# Designing a minibinder for an NTP pyrophosphohydrolase

A tryptophan, the first of two in a row, marks a β-strand of the NTP pyrophosphohydrolase from Buchananella hordeovulneris. A 68-residue minibinder is modelled with its own first strand paired alongside. All structures and outcomes here are computed, and none has been measured.

Target: MLTYECVIYSPQGIDECFEWWPHDPSRFADEIESLLRDPGFVDGHECVALKVWRAPEGQFPSDFPARAIVKETYLRCRGAHQAMIVESRVTRPDRTFDHYIASRMPVADPAAWESVTWLGKDGDICSVDVHPEEVFTGEQAVPIFRAYIEQQEFPSRVQWRRVGD

Starting binder: GPGEYRIAYRYDEDDRIVLLELAYRDDDGDVHVIEDEDVPDEVQRIFDSGLPREEQARAVYEYLDEVV

Each design mutates the incumbent, the best binder so far, and is compared with it. Residues belong to the binder unless marked as the target's.

## The paired strand

Q: What do Y9F/D15N, on strands 1 and 2, do?

A: Predicted affinity decreases, and the model cannot place the binder reliably. Y9 hydrogen-bonds to target E5 and E19, whereas D15 only grazes the target. Phenylalanine lacks the hydroxyl that suits those carboxylates, a plausible cause, though neither mutation is tested alone.

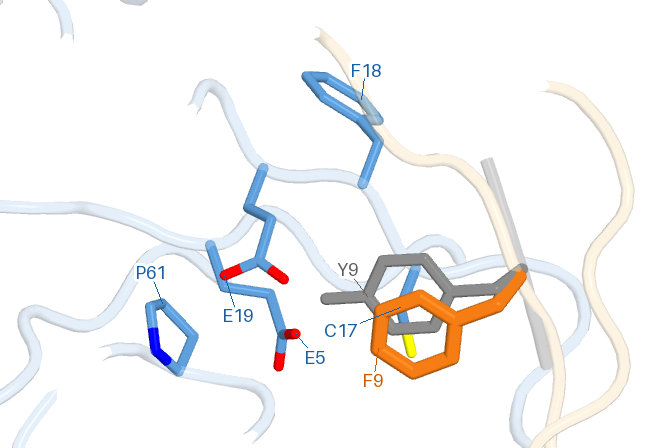
Y9F near target E5, C17 and E19, with the old side chain gray, the new one orange and target residues blue. Here and below, any dashes link polar atoms that lie close in one sampled model; the text goes by what most predictions agree on, which may be fewer bonds.

Q: How does R6L/Y11F, on strand 1, compare?

A: It is a poorer predicted binder, with an uncertain pose. R6 forms salt bridges with target E16 and E31, and Y11 hydrogen-bonds to target E5 and K71. Both replacements are nonpolar and cannot supply these interactions.

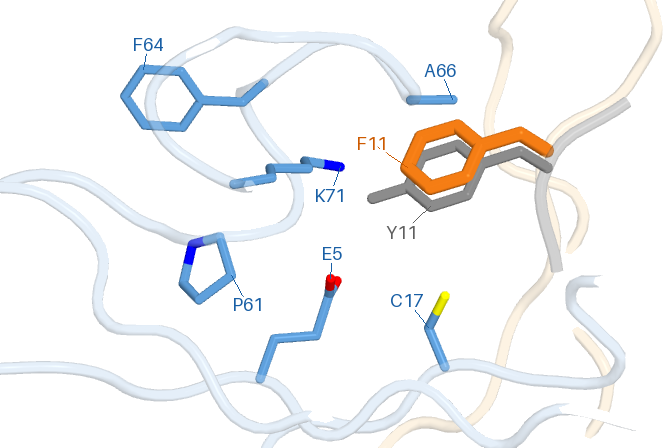
Y11F near target E5, C17 and K71.

Q: What follows from I7H/D15L?

A: The modelled interaction gets weaker, and no dependable pose emerges. I7 pairs its backbone with target E19 and rests against that residue. Histidine may fit there less well, or leucine may be unsuitable at the polar position 15.

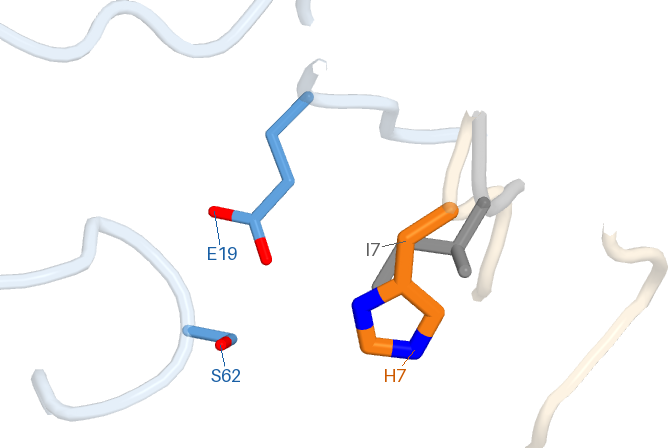
I7H beside target E19 and S62.

Q: What about the charge reversals E4R/R53E/E54R, on strand 1 and helix 2?

A: Predicted affinity is essentially unchanged. E4 gives up its salt bridge to target R27, R53 gives up its bridge to target E19, and position 54 stays peripheral. New contacts, including R25 against target W20, may compensate. The incumbent stays.

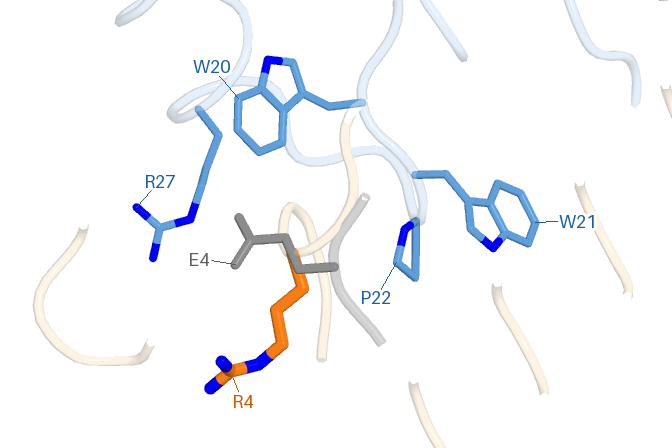
E4R near target W20, P22 and R27.

Q: How does R10V/Y11W/D15Y fare?

A: The calculation disfavors it and cannot settle on a pose. R10 and D15 make only glancing contact, but Y11 lies against target C17 and A66. Tryptophan keeps an aromatic surface there, yet may be too bulky or miss the hydroxyl's partners.

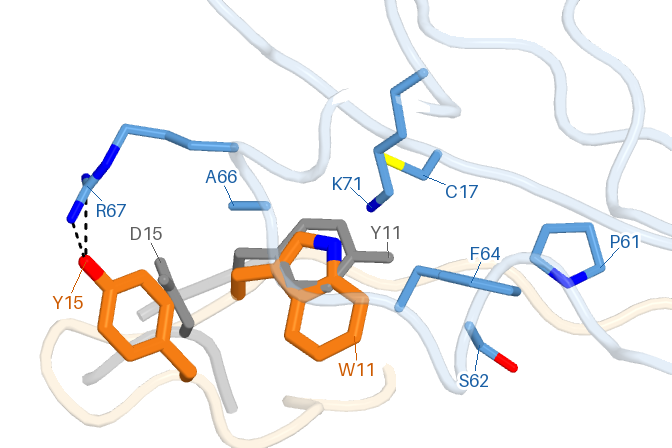
Y11W and D15Y near target C17, A66 and K71.

Q: And E4M/I7E/A8V, all on strand 1?

A: These mutations are predicted to diminish binding, leaving the pose in doubt. Methionine cannot make E4's salt bridge, and valine adds bulk where A8 meets target E16. I7E would put an acid beside target E19, which suggests repulsion.

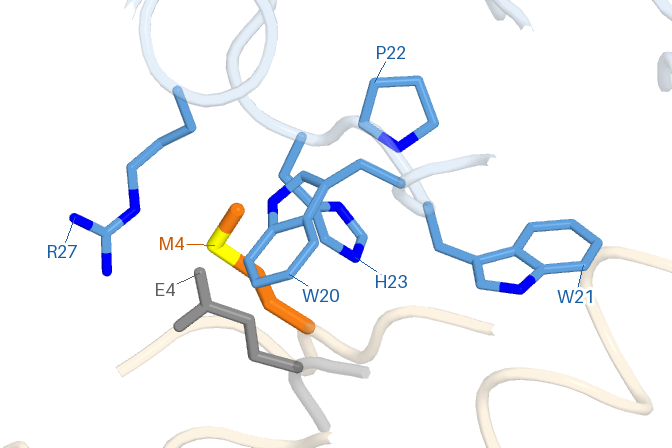
E4M near target W20, P22 and R27.

Q: What happens with R10M/Y11D/R25Y?

A: Predicted affinity decreases sharply, with no trustworthy pose. R25Y removes a positive charge near target R27, which might seem helpful. However, Y11D trades a ring for a short acid close to target E5, the likeliest liability of the three.

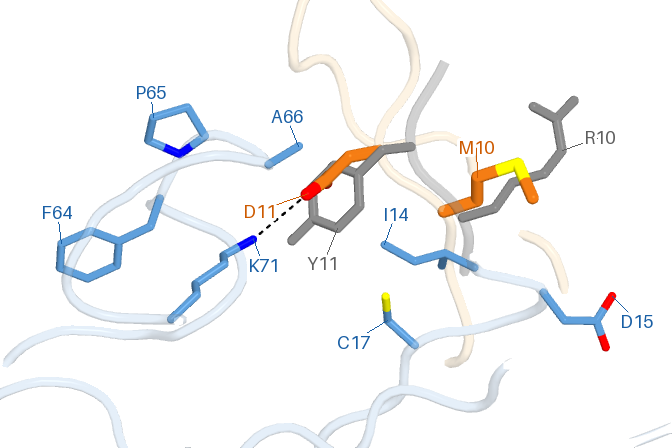
Y11D and R10M near target D15, C17 and K71.

Q: What does I7T/V43S, on strand 1 and helix 1, do?

A: It is predicted to boost binding greatly and becomes the incumbent. T7 keeps the backbone pairing with target E19 but no longer rests against it, and position 43 stays off the interface. D15 gains a hydrogen bond to the backbone of target A66, and R25 settles against target W20 and R27. Meanwhile, Y11 loses its bond to target E5, and R53 leaves target E19 and F60. The local contacts do not explain so large a gain.

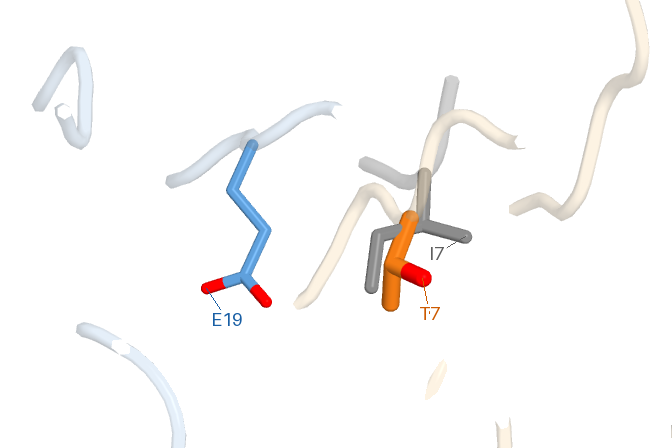
I7T beside target E19.

## Where strand and helix meet the target

Q: With I7T/V43S in place, how does Y9G/D15S/Y61A compare?

A: It is a much poorer predicted binder, and its placement is unreliable. Y9 and Y61, the latter on helix 2, both hydrogen-bond to target E19, and Y61 also lies against target W21 and F60. Removing both rings probably hollows out the interface, while serine may not preserve D15's bond to target A66.

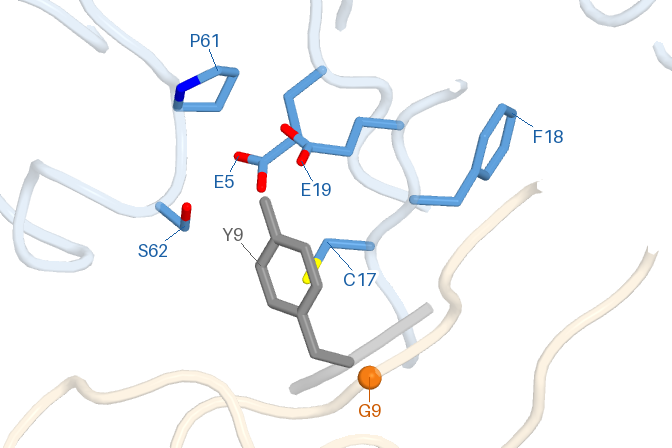
Y9G near target E5, C17, E19 and S62.

Q: What comes of E4D/Q56L/R58V?

A: The modelled interaction gets much weaker. D4 still touches target W20 but loses target P22. On helix 2, Q56's faint contact with target D63 disappears, as does R58's contact with target F60. Valine may be too short to cover that ring.

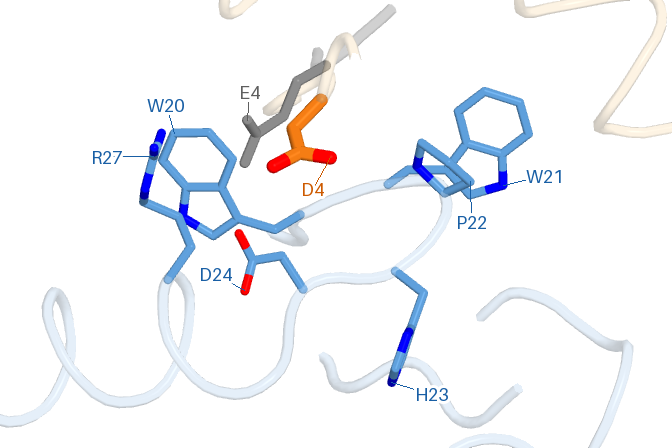
E4D near target W20, P22 and R27.

Q: What comes of E4S/T7L/G50A?

A: Predicted affinity increases, making this the incumbent. S4 keeps target W20 but loses target P22, just as D4 did, so that contact looks dispensable. L7 retains the backbone pairing and restores side-chain contact with target E19, which may help. A50, in a loop, has no lasting target contact.

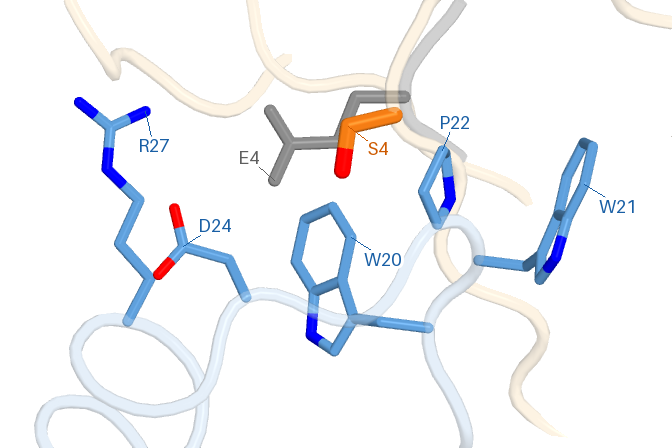
E4S near target W20, P22 and R27.

Q: Building on E4S/T7L/G50A, how does Y11I/E54H/Y61M do?

A: The calculation strongly disfavors it, and the binder shifts. Y11's contacts with target C17, A66 and K71 give way to backbone pairing between I11 and target E19 and W21. M61 loses the tyrosine's partners, and H54 only skims the surface. The two rings may help hold the strand in register.

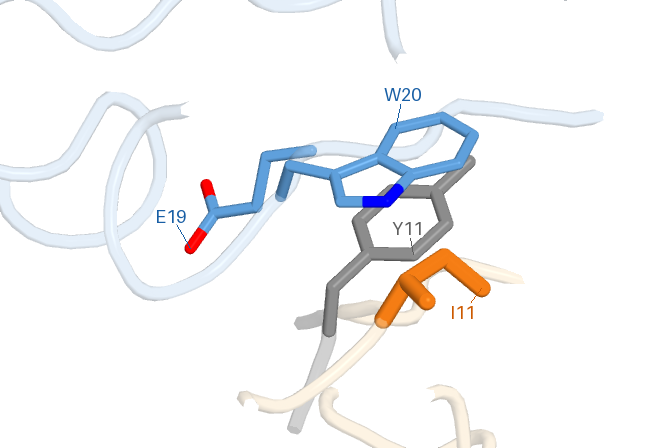
Y11I near target E19 and W20, with the old binder overlaid on the new pose.

Q: What is the effect of D27E/E54N/Y61R?

A: Predicted affinity decreases steeply. Positions 27 and 54 have little or no contact before or after. R61 still touches target W21 and F60 and gains a salt bridge to target D63, but loses the hydrogen bond to target E19. A57 and R58 also leave target F60, suggesting that the helix sits better with tyrosine.

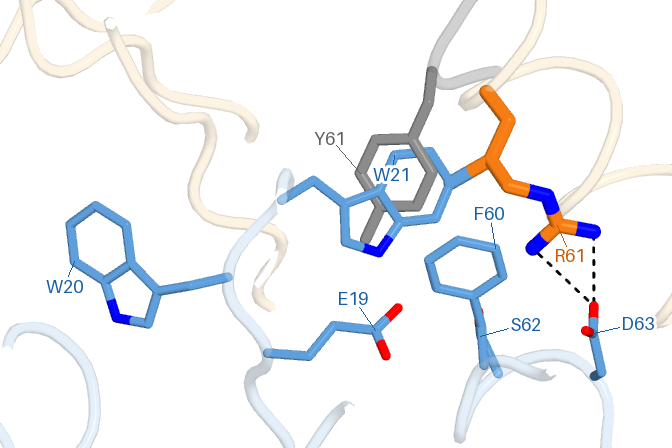
Y61R among target E19, W21, F60 and D63.

Q: How does Y9F/R10I/Y61F compare?

A: The modelled interaction becomes far weaker. F9 still pairs with target C17 but loses the hydrogen bonds to target E5 and E19. F61 loses its bond to target E19 and only brushes target W21 and P22. I10 gains contact with target I14 and D15, apparently too little to offset the missing hydroxyls.

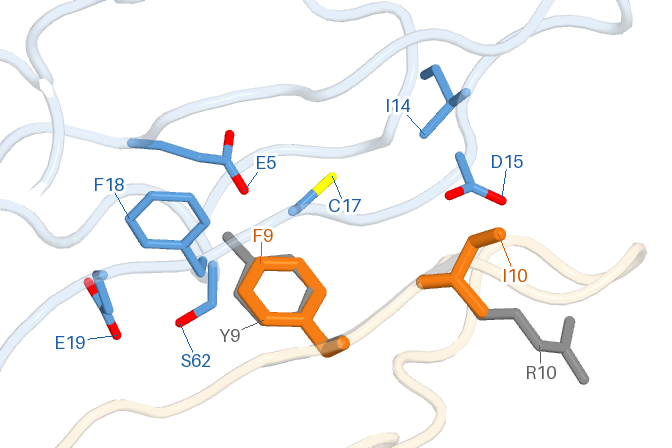
Y9F and R10I near target E5, I14, D15, C17 and E19.

## The arginines and their neighbours

Q: What do Y11S/R25H/R53K do?

A: They are predicted to diminish binding considerably. S11 loses its hold on the target, while H25 keeps target W20. R53 hydrogen-bonds to the backbone of target D63 and F64, but K53 keeps only the latter bond and lies near the like-charged target K71. Either the lost ring or the altered loop contact could be responsible.

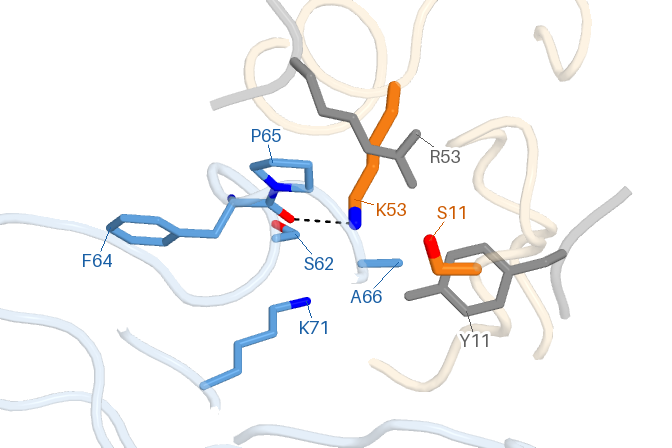
R53K and Y11S near target S62, F64 and K71, with the old binder overlaid on the new pose.

Q: How does S4V/D26E/R53H fare?

A: It is a far poorer predicted binder. V4 touches target W20 as serine did, and position 26 remains out of contact. H53 keeps the bond to target D63's backbone but loses target F64. Arginine's reach and multiple donors probably suit this loop better.

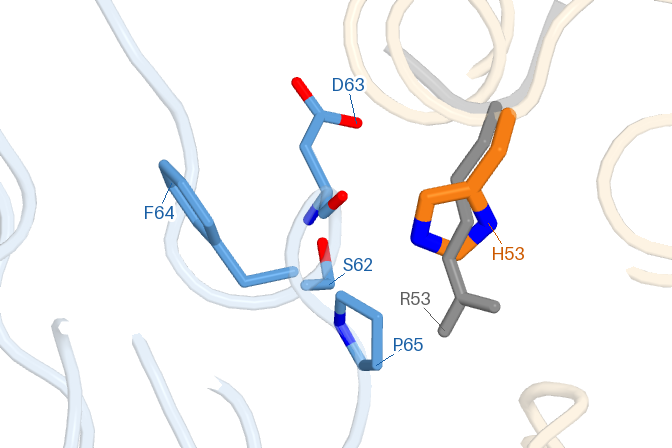
R53H beside target D63 and F64.

Q: What about Y5L/R6M?

A: Predicted affinity decreases markedly. L5 preserves the backbone pairing with target W21, and M6 still lies across target F18 and W20. R6's salt bridge to target E31 is gone, and R25 takes up that partner. Position 6 seems to need charge as well as length, although Y5L may contribute.

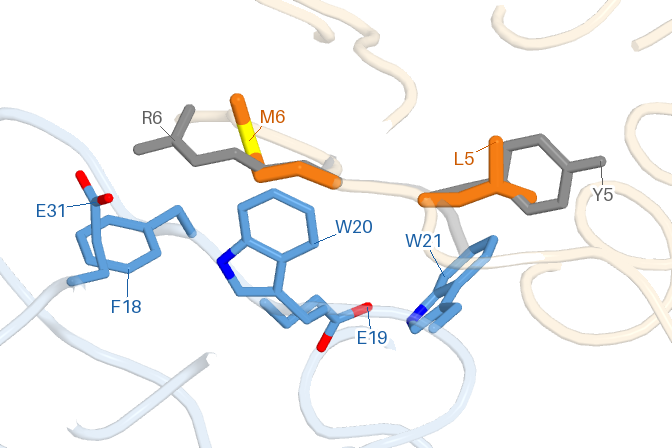
R6M and Y5L near target F18, W20, W21 and E31.

Q: What follows from R53D/A57L, on helix 2?

A: The calculation disfavors it heavily. D53 lets go of the target loop, and L57 loses alanine's contact with target F60. Y9 also parts from target E19. Since R53E was tolerated in the starting design's setting, the cost may reflect leucine's bulk or the loop bonds that R53 makes in the incumbent.

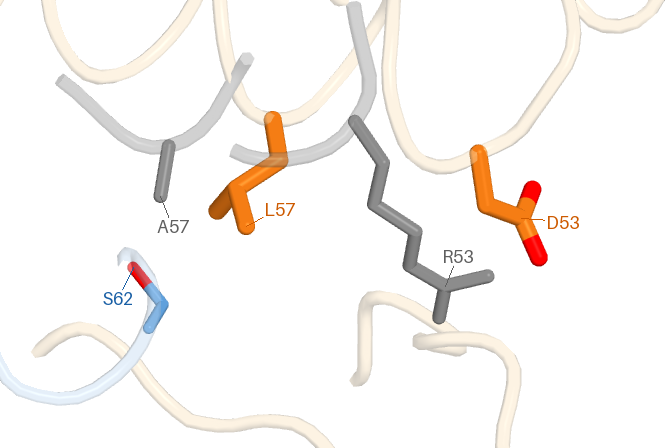
R53D and A57L near target S62, with the old binder overlaid on the new pose.

Q: How does Y11K/I17E/R53T compare?

A: The modelled interaction gets much weaker, and the pose is unresolved. Lysine would put a positive charge where Y11 bonds to target K71. Glutamate replaces I17's nonpolar contact with target S62, and threonine lacks R53's reach. Their separate effects are unknown.

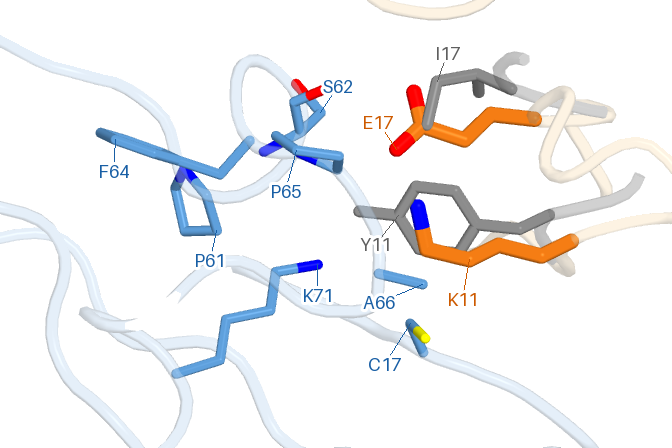
Y11K and I17E near target S62, A66 and K71.

## What this target wants

The best design carries E4S/I7L/V43S/G50A relative to the start. It is a far better predicted binder, with a confidently modelled interface.

Final binder: GPGSYRLAYRYDEDDRIVLLELAYRDDDGDVHVIEDEDVPDESQRIFDSALPREEQARAVYEYLDEVV

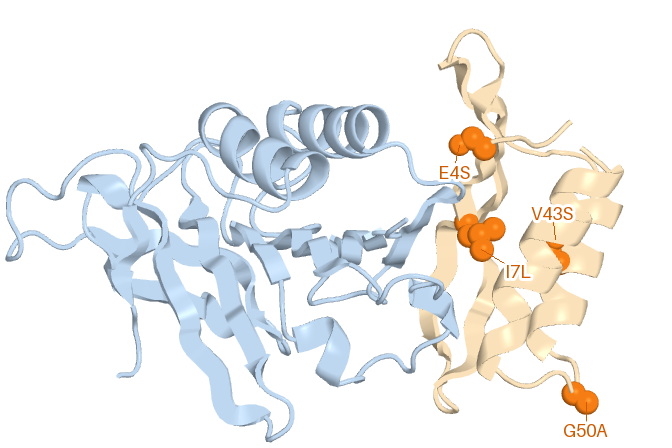
The final complex, with the target pale blue, the binder pale orange and side chains that differ from the start as orange spheres.

The predictions favor a strand whose positions 5, 7 and 9 pair with target W21, E19 and C17. Tyrosines at 9, 11 and 61 combine ring contact with hydrogen bonds: Y9 to target E5 and E19, Y11 to target K71, and Y61 to target E19. Arginine suits position 6, covering target F18 and W20 while bridging to target E31, and position 53, where it binds the target loop's backbone. D15 also binds that loop, while small A57 and long R58 meet target F60. Serine is accepted at 4, and leucine or threonine at 7.

The calculations argue against removing the tyrosines' hydroxyls or rings, neutralizing R6, shortening R53 in this pose, or placing an acid beside target E19. Because mutations always come in groups, each preference is an inference about predicted binding.